# Single-residue edits in a minibinder against a colicin immunity protein

The target is a colicin immunity protein from Pseudomonadota, or possibly one domain of it.

Target sequence: MSAALFEFARSFVVGRLSAEIFSSAYMELWKIERDRGFLQKDDSELNEKLSSIFCLADLYNPDPDREGYELDEESLRIKITQIVG

Starting binder sequence: HPVSKKKRLQARGLIIELLSINIRLGYTPEQIEIYRPIVQFFGRKYQVEDAEEILERFIRIAQ

Here is the predicted structure of the unmutated complex.
């Protein structure tokens, strides 16, 4: 199950998905996987990567007036690329 | 309160991409069923009227 979440993040990195749609969907999927206990079954490296992607998705803000800690689509894609390779 | 056609098509594409990943990974119908809540959520939020029909099609493919 968590492999699908990782591949979903790769779909965003390669440009198949917009940041707005991806960030919302990823966070909901991550919560479903957490609540079903699937994240606890992953090795710790994968689990940390998926959690880091959740945190990055949560920082996405499309508004030009975003705070300095928030991410636009380009920044989000760059940071997630660094995680999923 | 209409959703733009662009947003609706993007959300529909997301649903299809998510389910296609499940097929590529060889997930069972039961594993794919886990995604029904997110498919329903995005179907309602972005007015993707055939979202559940799409899910049922992918579940059938996995059989």
């Amino acid at each position: 199950m968590s492999a699908a979440l990782f591949e979903f993040a790769r779909s965003f990195v390669v440009g198949r998905l917009s940041a707005e749609i991806f960030s919302s969907a990823y966070m909901e999927l991550w919560k479903i996987e957490r609540d079903r206990g699937f994240l606890q079954k992953d090795d710790s490296e994968l689990n940390e990567k998926l959690s880091s992607i959740f945190c990055l998705a949560d920082l996405y803000n499309p508004d030009p007036d975003r705070e300095g800690y928030e991410l636009d689509e380009e920044s989000l894609r760059i940071k997630i690329t660094q995680i999923v390779g | 309160h209409p959703v733009s056609k662009k947003k609706r098509l993007q959300a529909r594409g997301l649903i299809i991409e998510l389910l296609s990943i499940n097929i590529r990974l060889g997930y069972t119908p039961e594993q794919i069923e886990i995604y029904r809540p997110i498919v329903q959520f995005f179907g309602r939020k972005y007015q993707v009227e055939d979202a559940e029909e799409i899910l049922e099609r992918f579940i059938r493919i996995a059989q």

All structures and outcomes here are computed predictions, and none has been checked by experiment.

(1) The first mutant has phenylalanine in place of Ile38, a helix 2 residue that rests on target Glu28 and Leu29. There is reason to expect that this edit makes binding much stronger. The ring keeps both contacts and also reaches target Ala25, so it probably covers this helical surface more fully. Phe38 is carried forward.

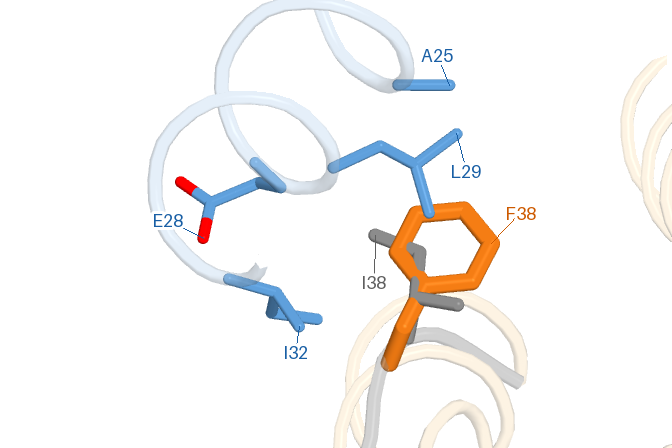
Phenylalanine (orange) in place of Ile38 (gray), with target Ala25, Glu28, Leu29 and Ile32 in blue. The close-ups each come from a single predicted structure, whose polar contacts are dashed; the discussion ignores those that don't recur across predictions.

(2) Lysine stands in place of Asn22, which lies in helix 1 and only grazes target Met1 and Ala4. It seems that this edit, placed in the best design so far, is favorable to predicted binding. The longer, positive side chain forms a salt bridge with target Glu33, a likely source of the gain, although binder Gln10 also acquires contacts with a target loop. Lys22 is carried forward.

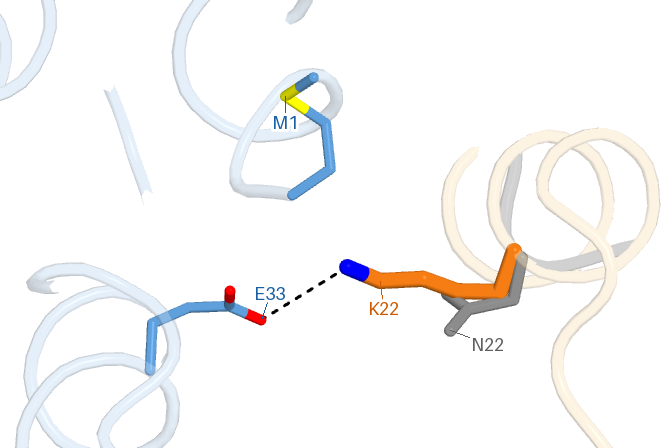
Lysine in place of Asn22, with the old binder laid onto the new pose, beside target Met1 and Glu33.

(3) This mutant has valine in place of Phe38, whose ring covers target Ala25, Glu28 and Leu29. Relative to the best design so far, the edit makes the modelled interaction much weaker. No reliable bound structure emerges, so contacts cannot be assigned, but valine is plausibly too small for the site. Phe38 stays.

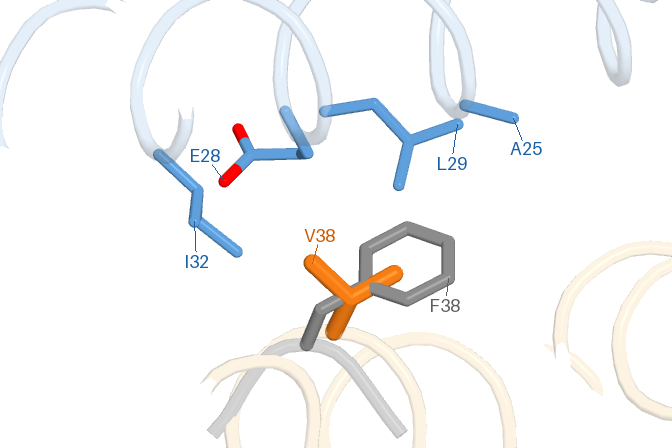
Valine in place of Phe38, with target Ala25, Glu28, Leu29 and Ile32.

(4) Leucine goes in place of Lys22, the salt-bridge partner of target Glu33. Taken on its own, the edit appears to disfavor predicted binding. Leucine merely brushes target Ala4, and binder Gln10 gives up the loop contacts it had gained. This supports a role for the charge pair, and Lys22 is retained.

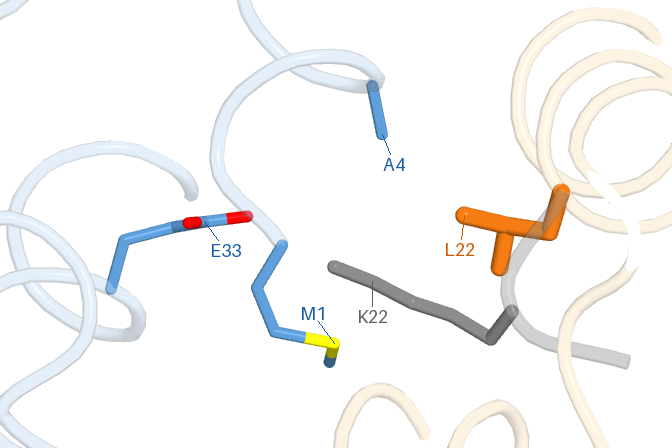
Leucine in place of Lys22, with target Met1, Ala4 and Glu33.

(5) In helix 1, tryptophan stands in place of Leu18, which lies against target Phe8 and Leu29. Incorporating it is predicted to reduce affinity. The indole additionally reaches target Ala4, Leu5 and Glu33, but binder Lys7, Ile21 and Ile34 lose contacts. Its bulk may disturb the surrounding fit. Leu18 stays.

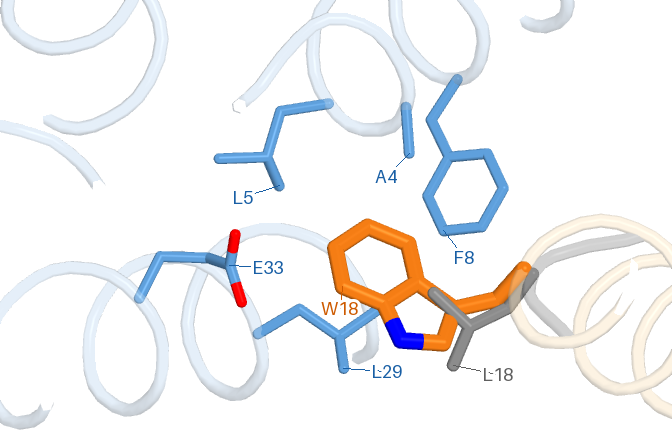
Tryptophan in place of Leu18, with target Ala4, Leu5, Phe8, Leu29 and Glu33.

(6) Valine goes in place of Tyr35, a helix 2 residue that touches target Leu29, Ile32 and Glu33 and hydrogen-bonds to the last. The mutant is expected to bind about as well as the best design so far. Valine only skims target Leu29, while binder Glu17 gains a hydrogen bond to target Ser11, so adjustments elsewhere may offset the loss. Tyr35 is kept.

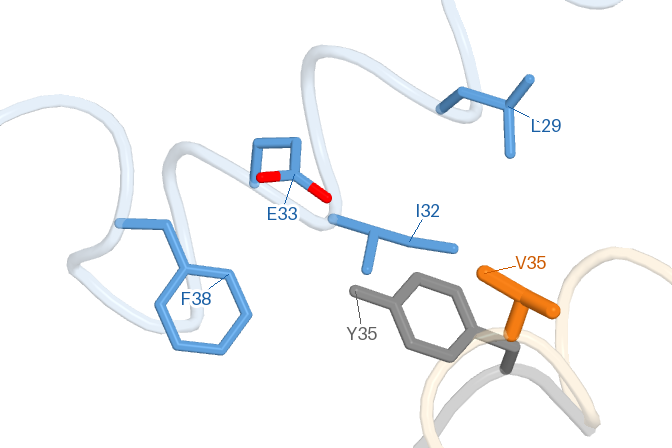
Valine in place of Tyr35, with target Leu29, Ile32, Glu33 and Phe38.

(7) This mutant has methionine in place of Tyr27, a loop residue in slight contact with target Met1 and Phe38. There is reason to expect that the edit makes binding weaker. Methionine makes the same marginal contacts, so these do not explain the result, although binder Gln10, Leu14 and Glu17 lose interactions farther away. Tyr27 stays.

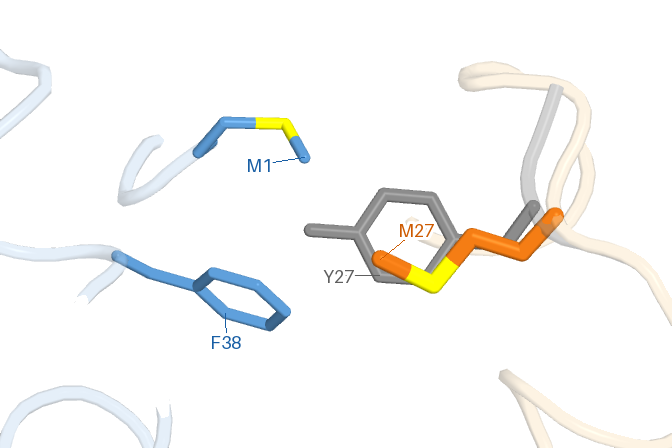
Methionine in place of Tyr27, with target Met1 and Phe38.

(8) Arginine stands in place of Glu17, a helix 1 residue that touches target Phe8 and sits near the similarly charged target Glu7. In the best design so far, the edit seems inconsequential for predicted binding. Arginine forms a salt bridge with target Glu7 and a hydrogen bond to target Ser11. The cost of ordering and desolvating its long side chain may cancel these gains. Glu17 is retained.

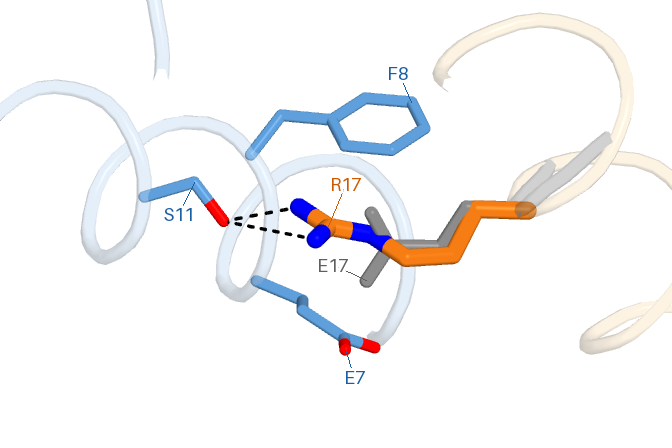
Arginine in place of Glu17, with target Glu7, Phe8 and Ser11.

(9) Asparagine goes in place of Pro2, a loop residue with no consistent target contact. Relative to the best design so far, the edit leaves the computed interaction about the same. Asparagine likewise finds no steady partner, which probably accounts for the result. Pro2 stays.

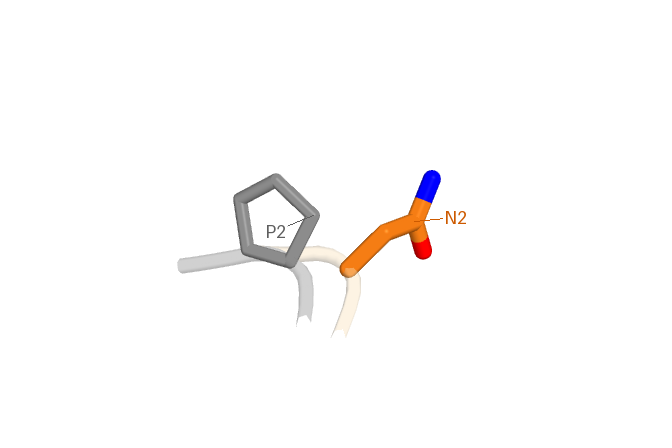
Asparagine in place of Pro2, with no target residue close enough to draw.

(10) This mutant has glutamate in place of Gln10, a helix 1 residue that touches target Leu17 and Ile21 and hydrogen-bonds to target Ser18 and the backbone of target Arg16. Taken on its own, the edit appears neutral for predicted binding. Glutamate loses the bond to Arg16 but keeps the other contacts, suggesting that a side chain of equal length can serve despite its charge. Gln10 is kept.

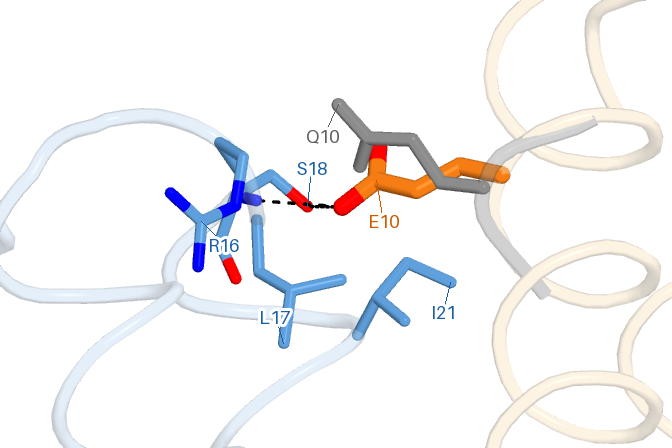
Glutamate in place of Gln10, with target Arg16, Leu17, Ser18 and Ile21.

(11) In helix 1, isoleucine stands in place of Leu14, which meets target Phe8, Leu17 and Ala25. Incorporating it is predicted to reduce affinity greatly. Isoleucine trades target Ala25 for target Ile21, and contacts change along the helix from binder Lys7 to Leu25. Branching next to the backbone may alter how the helix seats. The edit is not adopted.

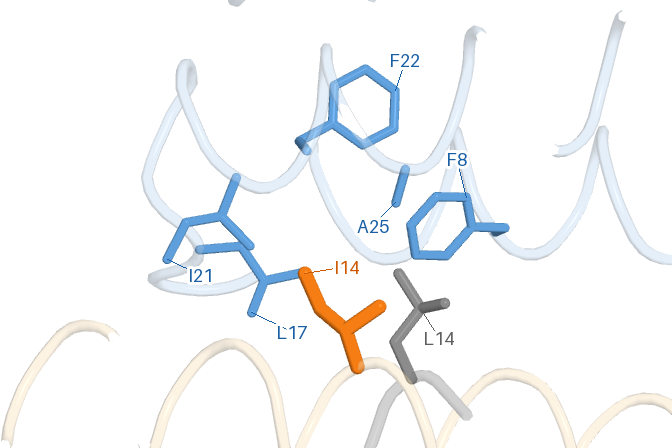
Isoleucine in place of Leu14, with target Phe8, Leu17, Ile21, Phe22 and Ala25.

(12) Threonine goes in place of Ala11, a helix 1 residue that just reaches target Ile21. The mutant is expected to bind far less avidly than the best design so far. Threonine makes the same light contact, while binder Lys7 and Gln10 lose interactions. A polar, β-branched residue may suit this helical position poorly. Ala11 stays.

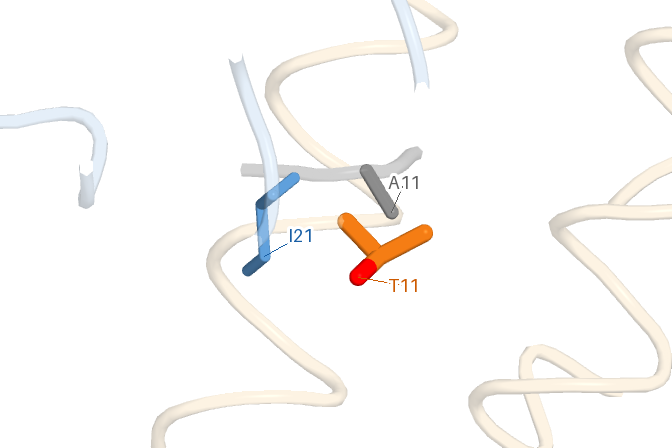
Threonine in place of Ala11, with target Ile21.

(13) This mutant has isoleucine in place of Leu18, the neighbor of target Phe8 and Leu29. There is reason to expect that the edit makes binding much weaker. Isoleucine keeps both partners, but binder Lys7 and Gln10 again lose contacts. Together with the tryptophan mutant, this suggests that the site depends on leucine's shape as well as its hydrophobicity. Leu18 is retained.

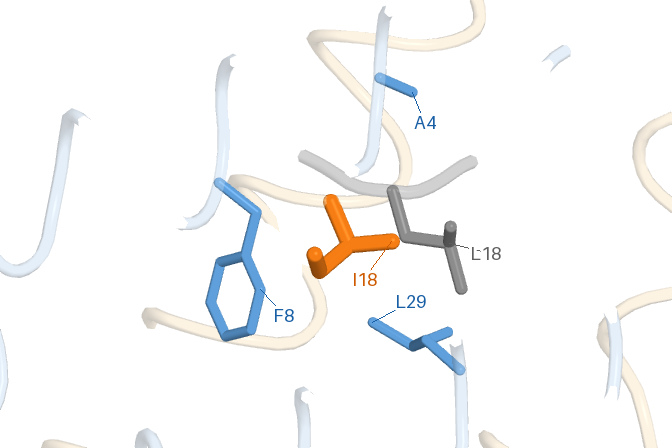
Isoleucine in place of Leu18, with target Ala4, Phe8 and Leu29.

(14) Aspartate stands in place of Gln10, which engages target Ile21 and the target loop from Arg16 to Ser18. It seems that this edit, placed in the best design so far, is unfavorable to predicted binding. Aspartate scarcely reaches target Ser18 and Ile21, and binder Lys22 loses its salt bridge. Because glutamate is tolerated, short reach is a likelier cause than charge. Gln10 stays.

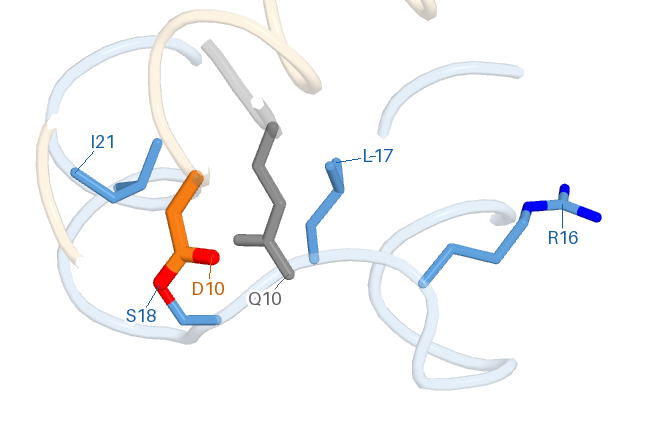
Aspartate in place of Gln10, with target Arg16, Leu17, Ser18 and Ile21.

(15) Methionine goes in place of Tyr35, which contacts target Leu29, Ile32 and Glu33. Relative to the best design so far, the edit makes the modelled interaction much weaker. Of those partners, only Leu29 remains. Valine gives up the same contacts without penalty, so their loss alone does not explain the drop. Tyr35 is kept.

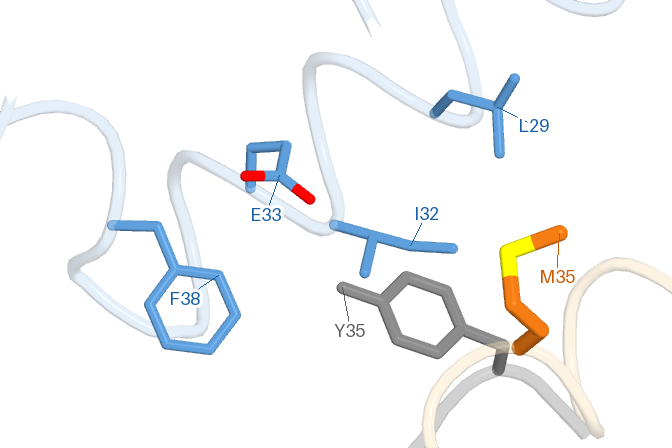
Methionine in place of Tyr35, with target Leu29, Ile32, Glu33 and Phe38.

(16) This mutant has glutamate in place of Arg57, a helix 3 residue without a steady target partner. Taken on its own, the edit appears neutral for predicted binding. Glutamate also makes no lasting contact, so the reversed charge probably lies too far from the target to matter. Arg57 stays.

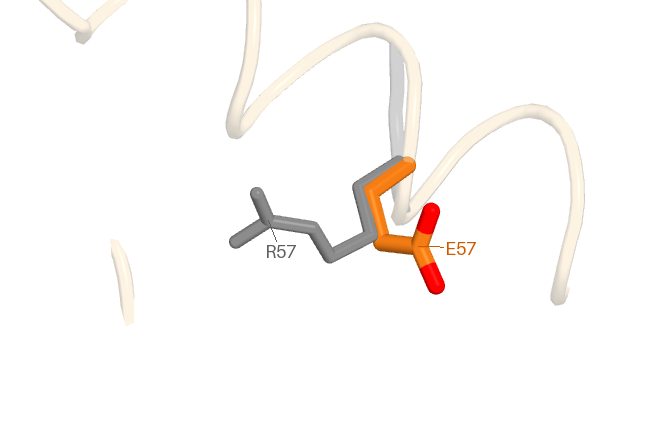
Glutamate in place of Arg57, with no target residue close enough to draw.

(17) Alanine stands in place of Leu14, which rests against target Phe8, Leu17 and Ala25. The mutant is expected to bind more avidly than the best design so far. Alanine only grazes target Phe8, Leu17 and Ile21, and binder Gln10 loses some loop contacts. However, binder Glu17 gains a hydrogen bond to target Ser11, and binder Ile21 meets target Phe8. A small, helix-favoring residue may let its neighbors settle more comfortably. Ala14 is carried forward.

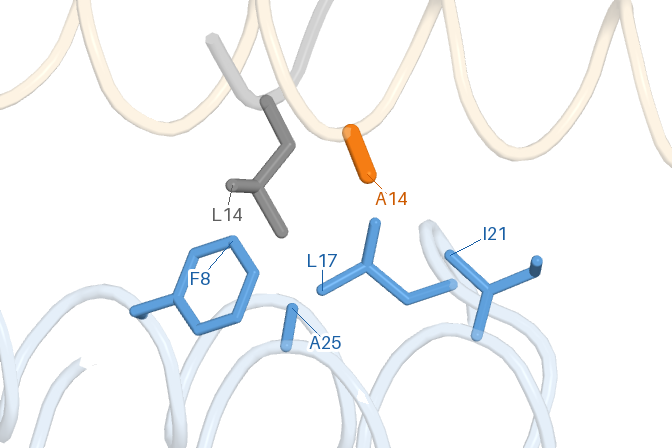
Alanine in place of Leu14, with target Phe8, Leu17, Ile21 and Ala25.

The best design overall combines Ala14, Lys22 and Phe38. Its interface is modelled with confidence, and it is predicted to bind much better than the starting design.

Final binder sequence: HPVSKKKRLQARGAIIELLSIKIRLGYTPEQIEIYRPFVQFFGRKYQVEDAEEILERFIRIAQ

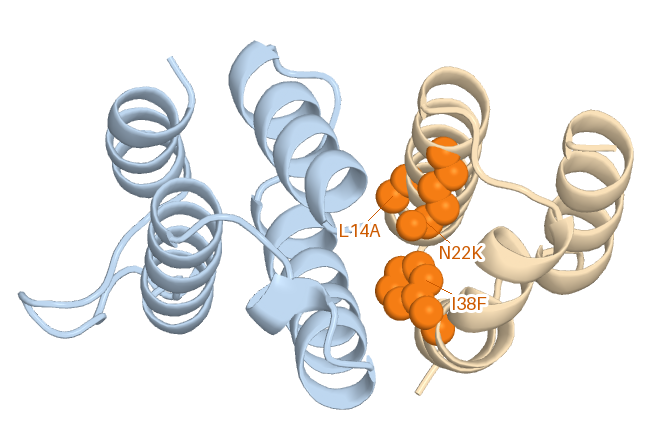
The final complex, with the target in pale blue, the binder in pale orange and the side chains that differ from the start as orange spheres.

The predictions favor a binder that lays two helices across a largely hydrophobic target surface. On helix 1, Leu18, Ile21 and Leu25 together cover target Ala3, Ala4, Phe8 and Leu29. On helix 2, the aromatic residues Tyr35, Phe38, Phe41, Phe42 and Tyr46 follow the target helix from Glu20 to Glu33.

Among the binder positions varied, the predictions favor a large ring at 38, leucine at 18, alanine at 11 and 14, tyrosine over methionine at 27, and the reach of glutamine or glutamate at 10. They also favor lysine at 22, although its salt bridge is not among the final design's main contacts. Positions 2, 17 and 57 tolerate the edits tried, and 35 accepts valine as well as tyrosine. The predictions argue against the β-branched residues tried at 11, 14, 18 and 38, and against tryptophan at 18, aspartate at 10, leucine at 22 and methionine at 35.